Nanobody substitutions against a DUF3846 domain-containing protein

The target was a DUF3846 domain-containing protein: MAFSEETARLIFMNELEVDIMKQIKVLRIKAHCYPEIVRIPLSLDSLQKEVSGPIQATYPWDDPVAMICNEEGKLLGCSMDNFNRTLLSDDGTPIDVIAGTFLIVGLTEDDFGSLSPELLEKYEKLFHRPEKFWVEVDASGQSHLKIDYCEPEEQ

The starting nanobody, numbered sequentially along its chain, was: QWQLVESGGGLVQAGGSLRLSCTASGFTFSDLMMGWYRQTAGNEREWVAFISRSGNTFYADSVKGRFTISRDNAKNTVYLQMNSLKPEDTAVYYCAAIPKDSPARGLRPAHYWGQGTPVTVSS

Co-folded model of the target and the binder:
Amino acid sequence: MAFSEETARLIFMNELEVDIMKQIKVLRIKAHCYPEIVRIPLSLDSLQKEVSGPIQATYPWDDPVAMICNEEGKLLGCSMDNFNRTLLSDDGTPIDVIAGTFLIVGLTEDDFGSLSPELLEKYEKLFHRPEKFWVEVDASGQSHLKIDYCEPEEQ
Amino acid sequence: QWQLVESGGGLVQAGGSLRLSCTASGFTFSDLMMGWYRQTAGNEREWVAFISRSGNTFYADSVKGRFTISRDNAKNTVYLQMNSLKPEDTAVYYCAAIPKDSPARGLRPAHYWGQGTPVTVSS
């Protein structure tokens, strides 16, 4: 069954509308991958697709940036494979583990916006090395979360 | 319960100076990243300057070297010193606050906005 000409035309017009939406230049960080500098449409749908769910924004750093993550990220997995990166406070104290894909975006606009080249470089370096997480049980039977750097996945 | 109160706007000749103030209440001021935005009729709001919680400053290219953002945490106040004003600087200036612990949903970051203070620069 072939698409009608009207259906094909509507699909094309929708793709054109996406192409003219405001684009923002941001940092995308997938578990077990190097960070990526990407241009994405500034829309709720685009942000939710990036993080695979409803978005949450937090402001853990002293720069004009936001961290966008899946609001339900830790609920999605009991698996350590979903753990992405360690989040540290300004004094280096671990404050959280980030689950799933997250974005670093700019705050220099009314809505979320692009990152400057300086901020792209800073946060790419901060999150450059992928991390892996696992549990070890010590001699007393107590479980410990272990974190180390890993090589990026090739998939 | 929270409030951002802007002052210092007005009419000034090109080449002149103005100092805008914004006093915040209902916040822990040291947790706020503070900023200034401006808007002309029919246009999107334009970022002007930010000051981080620790006092690091960031400026739009159009105002670098002419505008200075500063903060006084003891007075819960952020300032925008505007020097060498040009007619292009004519706008309504808005104070903005972004608390570190106030996450946003959707496309809007956790900006809290003042009412705006108009600035007119005559040629």

All structures and outcomes below are predictions from a structural model, and none was verified by experiment.

Round 1 made the substitution M33Q in CDR1, which the calculation strongly disfavored. The binder's Met33 had only grazed target Trp61, Asp63 and Pro64, and the glutamine variant could not be placed reliably. Such light contacts explained little, though the site may suit a nonpolar side chain better than an amide. The starting sequence remained the working design.

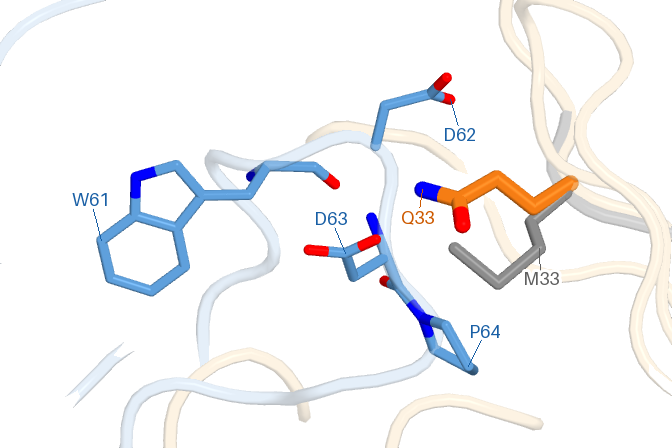
M33Q overlaid on the earlier pose near target Trp61 to Pro64, with the old side chain gray, the new one orange and target residues blue. In every panel, a dashed line is a polar contact in that particular model; the text follows the consensus of the predictions, so the two can differ.

Round 2 tried A104G in CDR3, and it was inferior by the score. The binder's Ala104 had rested against target Phe112, whereas the glycine variant had no dependable binding mode. Removing the methyl group probably cost a small hydrophobic contact and loosened the loop.

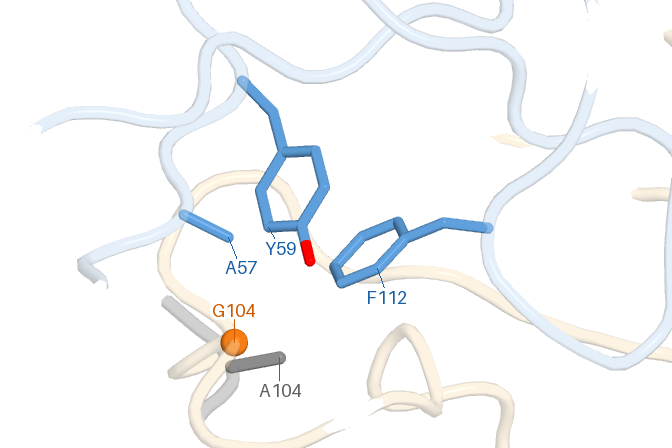
A104G with target Ala57, Tyr59 and Phe112.

A104F, in round 3, was expected to hurt badly. In place of alanine's contact with target Phe112, the model found no convincing complex. Together with the glycine result, this suggested room for a methyl group but not for a ring, and alanine stayed.

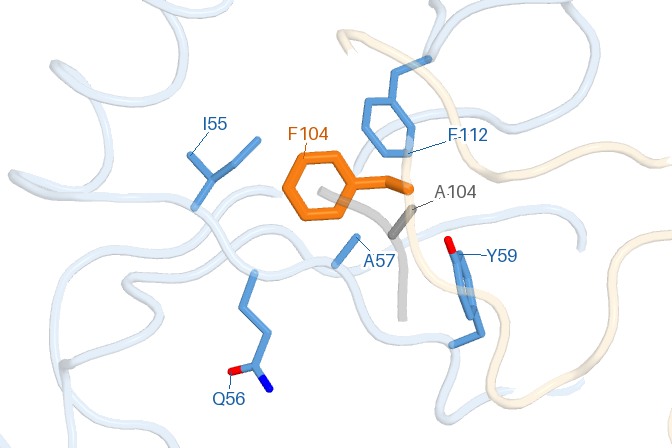
A104F with target Ile55, Gln56, Ala57, Tyr59 and Phe112.

Round 4 introduced F58M in CDR2, which was far inferior by the score. The binder's Phe58 had lain against target Pro64, and with methionine the docking became uncertain. Aromatic faces stack well on proline rings, and a flexible thioether was probably a poor replacement.

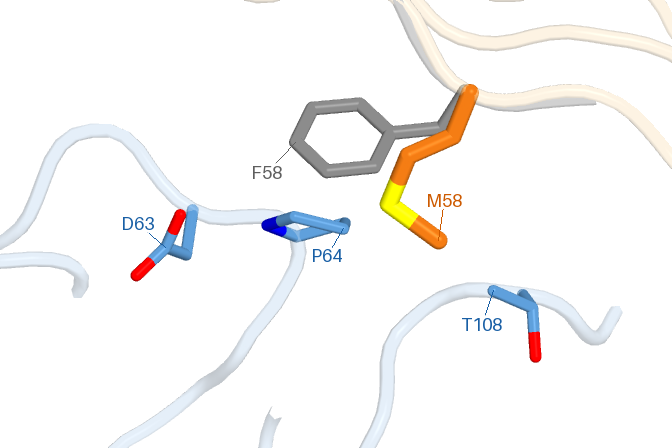
F58M overlaid on the earlier pose, with target Asp63, Pro64 and Thr108.

In round 5, the CDR2 substitution S52R was heavily disfavored by the calculation. The binder's Ser52 had sat against target Asp62 and hydrogen-bonded to it, while the arginine variant found no clear placement. Despite its complementary charge, arginine was probably too long for a spot where a small hydroxyl already reached the carboxylate.

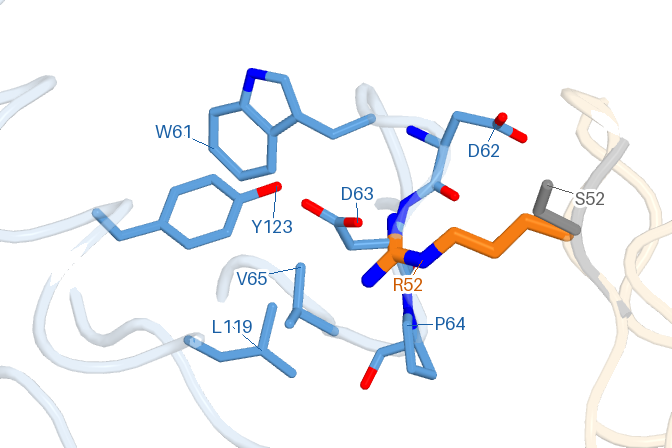
S52R overlaid on the earlier pose, with target Trp61 to Val65, Leu119 and Tyr123.

Round 6 tested R105N in CDR3, and it was expected to hurt a great deal. The binder's Arg105 had no persistent partner on the target, yet the asparagine variant lacked a reliable pose. The contacts did not explain this result. The working design was still the starting sequence.

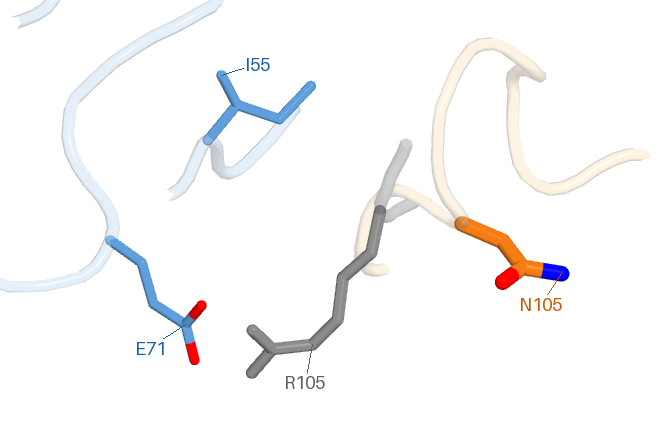
R105N with target Ile55 and Glu71.

Round 7 combined F58Y in CDR2 with L107G in CDR3, and the calculation favored the pair. The binder's Tyr58 kept the ring against target Pro64 and added a hydrogen bond to Asp63. The binder's Leu107 had contacted target Leu42, Ser43 and Asp111 and shared a backbone hydrogen bond with Phe112, whereas glycine only skimmed that region. Elsewhere, binder Arg108 gained contact with target Asp111, and framework Trp113 with target Asp110. The new hydroxyl, a resettled loop or both could have been responsible, since neither substitution was tried alone. Both entered the working design.

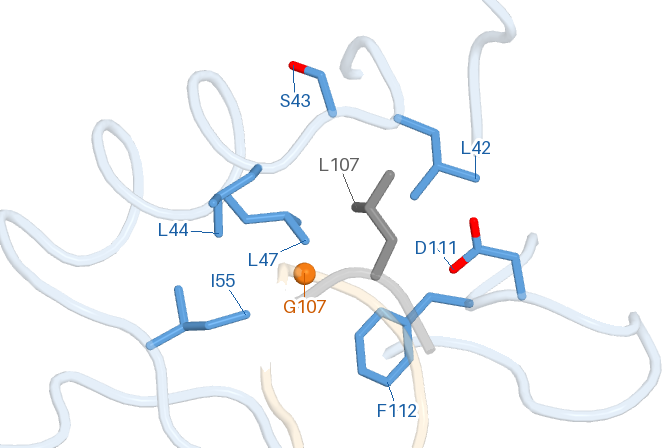
L107G with target Leu42, Ser43, Leu44, Asp111 and Phe112.

R108N in CDR3 followed in round 8, proved superior by the score and was kept. The binder's Arg108 had formed a salt bridge with target Asp111, while asparagine merely brushed Asp111 and Phe112. Framework Trp47 gained contact with target Glu109 and a backbone hydrogen bond to Asp110, and binder Pro103 reached target Gln56. The binder also lost Tyr58's hydrogen bond, Tyr37's contact with target Glu109 and Ile98's with target Leu107. An exposed salt bridge is often worth little, so the shorter side chain may have allowed a better overall fit.

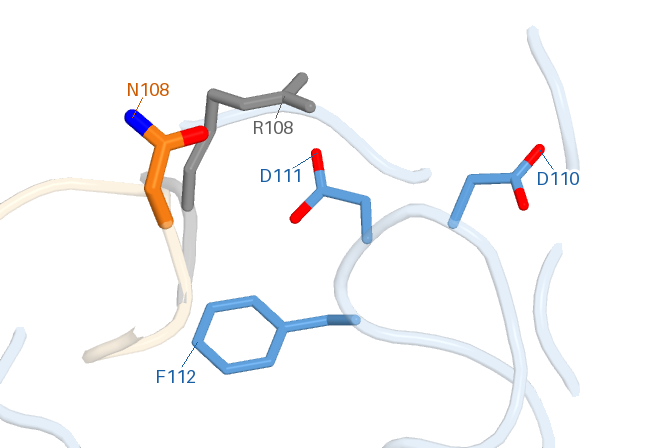
R108N with target Asp110, Asp111 and Phe112.

Round 9 tried A104I, which was strongly disfavored by the calculation. In the working design, Ala104 now shared a backbone hydrogen bond with target Ala57, and isoleucine left no trustworthy complex. Its branched bulk plausibly kept the backbones apart, consistent with the phenylalanine result.

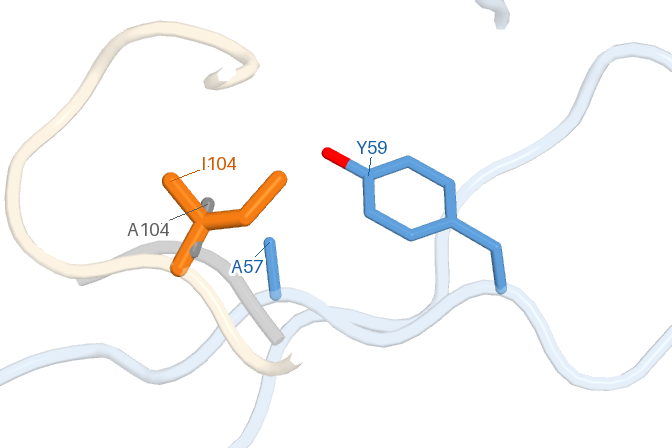
A104I with target Ala57 and Tyr59.

Round 10 repeated R105N on the updated working design, where it was again far inferior by the score. Here the binder's Arg105 lay against target Glu71 in a salt bridge, and the variant could not be docked with confidence. Short, neutral asparagine could not replace that pairing, although round 6 suggested that the bridge was not arginine's only contribution.

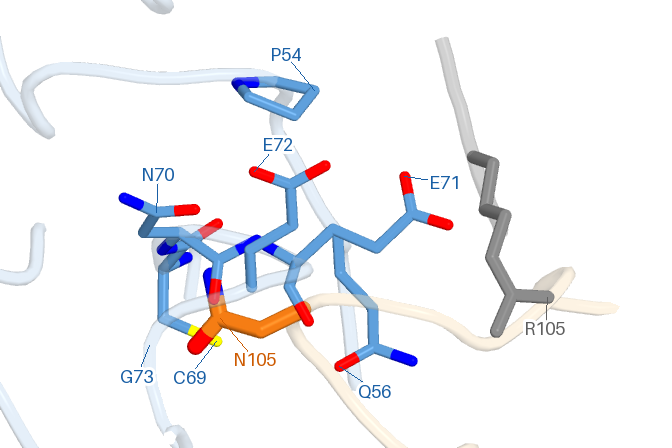
R105N overlaid on the earlier pose, with target Pro54, Gln56 and Cys69 to Gly73.

In round 11, P103V in CDR3 was expected to help, and it joined the working design. Valine contacted target Gln56 and Thr58 just as proline had. Binder Tyr58 recovered its hydrogen bond to target Asp63, while binder Trp47 lost its bond to target Asp110. Valine suits an extended backbone, so it may have lain more comfortably along this target strand.

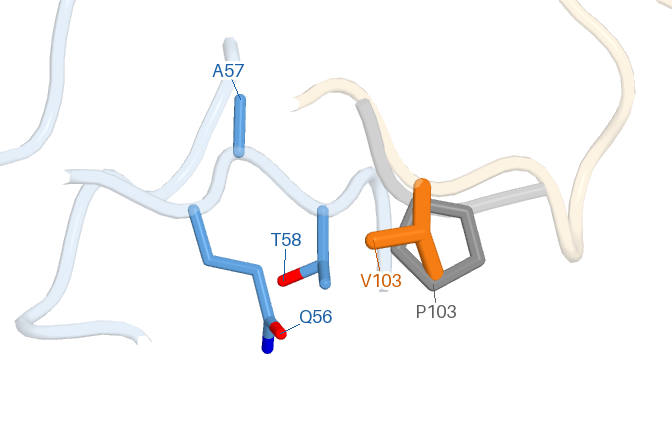
P103V with target Gln56, Ala57 and Thr58.

Round 12 paired K100W with R105K in CDR3, and the calculation disfavored them by a wide margin. Binder Lys100 had scarcely reached target Tyr59, binder Arg105 had held the bridge to target Glu71, and the double variant had no settled pose. Tryptophan may have crowded the interface, or lysine may have lacked arginine's reach and geometry, but the effects could not be separated.

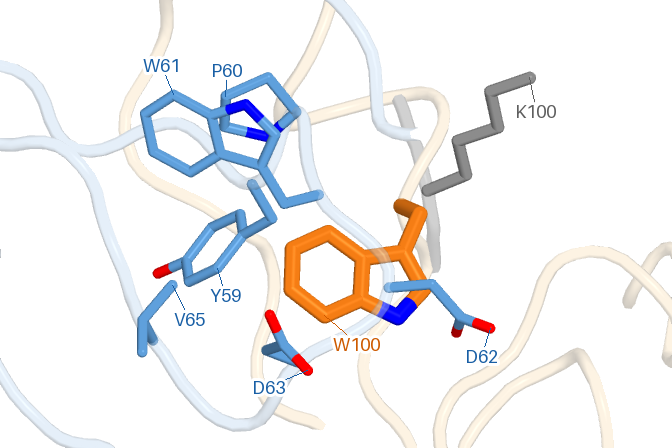
K100W overlaid on the earlier pose, with target Tyr59 to Asp63 and Val65.

G106I, the CDR3 substitution of round 13, was inferior by the score. The binder's Gly106 had lightly touched target Leu44 and Ile55, and isoleucine made fuller contact with Leu44. Binder Trp47 regained its hydrogen bond to target Asp110, but binder Tyr58 lost its own to target Asp63. The hydrophobic contact apparently did not repay that shift or the loss of glycine's flexibility.

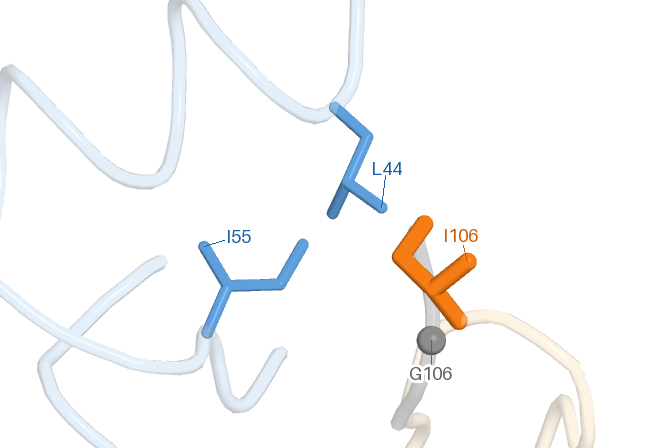
G106I with target Leu44 and Ile55.

Round 14 made G107F, which was expected to hurt. Where glycine had made only glancing contacts, phenylalanine spread over target Leu42, Ser43, Leu44, Leu47, Asp111 and Phe112, while binder Met33 lost contact with target Tyr59. Bulk here may have shifted the rest of the interface, a reading compatible with round 7. Both glycines stayed.

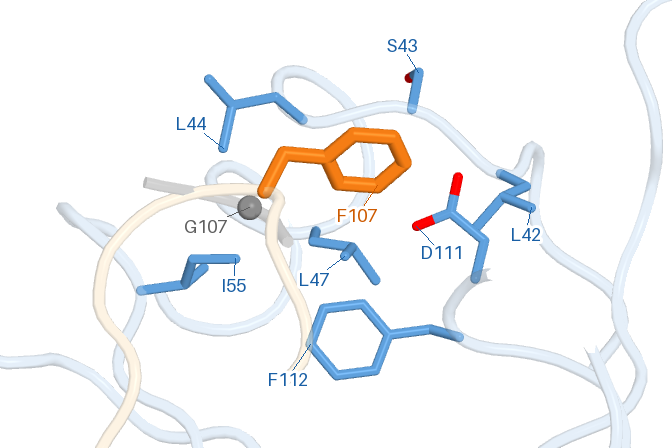
G107F with target Leu42, Ser43, Leu44, Leu47, Asp111 and Phe112.

In round 15, S102A in CDR3 came out about level by the score. Serine had lain at the edge of target Ala57, Thr58 and Tyr59, and alanine settled against Tyr59. The hydroxyl seemed to matter little, and the working design kept serine.

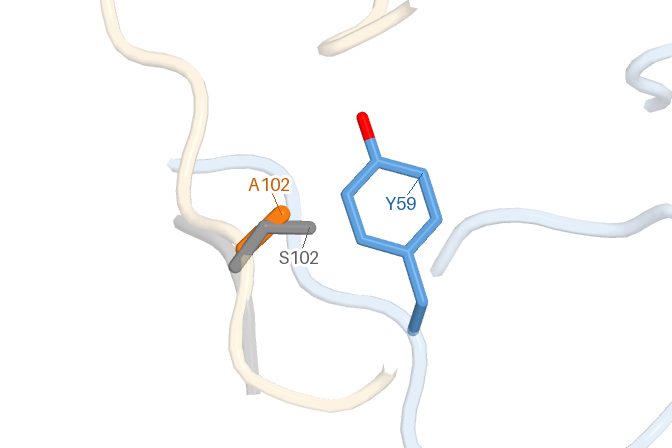
S102A with target Tyr59.

Round 16 tested Y58N, and the calculation disfavored it. Asparagine lost tyrosine's hydrogen bond to target Asp63 and hardly reached Pro64. As with methionine, the likely problem was the missing aromatic ring, so tyrosine remained.

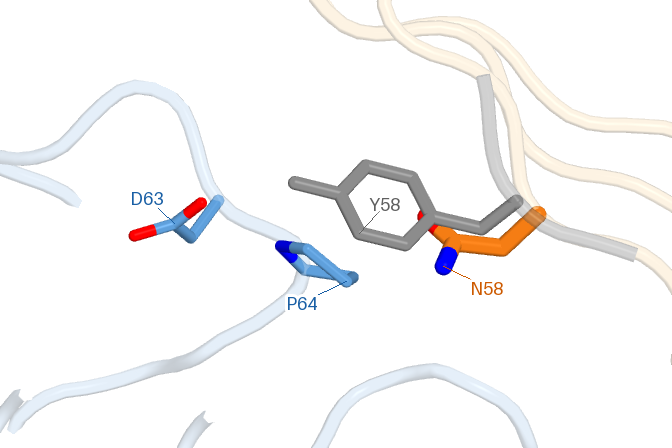
Y58N with target Asp63 and Pro64.

The best design came from round 11 and carried F58Y, P103V, L107G and R108N. It was far superior to the start by the score, and its interface was predicted with confidence.

Its sequence was: QWQLVESGGGLVQAGGSLRLSCTASGFTFSDLMMGWYRQTAGNEREWVAFISRSGNTYYADSVKGRFTISRDNAKNTVYLQMNSLKPEDTAVYYCAAIPKDSVARGGNPAHYWGQGTPVTVSS

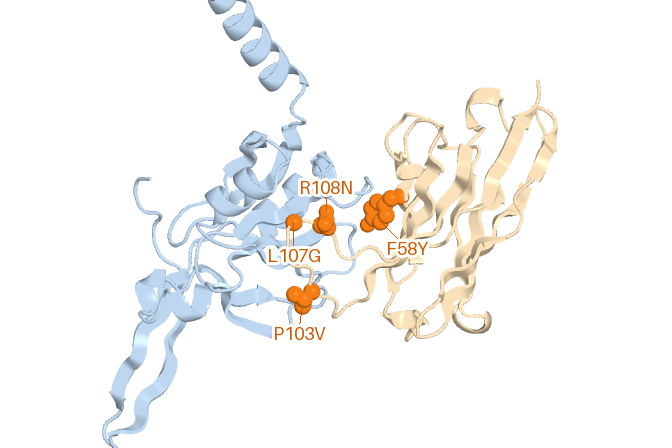
The final complex, with the target pale blue, the binder pale orange and side chains that differ from the start as orange spheres.

Overall, the predictions favored a binder that met the target's acidic Asp62 to Pro64 loop with CDR2. Small hydroxyls at binder positions 52 and 54 hydrogen-bonded to target Asp62, and binder Arg53 supplied the opposite charge. Position 58 needed an aromatic ring against target Pro64, with tyrosine also reaching Asp63. Nonpolar binder residues Met33, Ile98 and Ala110 surrounded target Tyr59, and binder Pro109 lay against target Leu107 and Phe112. Framework Tyr37, Arg45, Trp47 and Trp113 lined the target's Leu107 to Asp110 stretch. Many of these supporting positions were never varied.

In CDR3, the predictions favored valine at 103 along the target strand, alanine at 104 beside target Ala57, arginine at 105 facing target Glu71, glycines at 106 and 107, and asparagine over arginine at 108. They argued against glutamine at 33, losing the ring at 58, replacing Arg105, and bulky side chains at 52, 104, 106 or 107, even where bulk added contacts.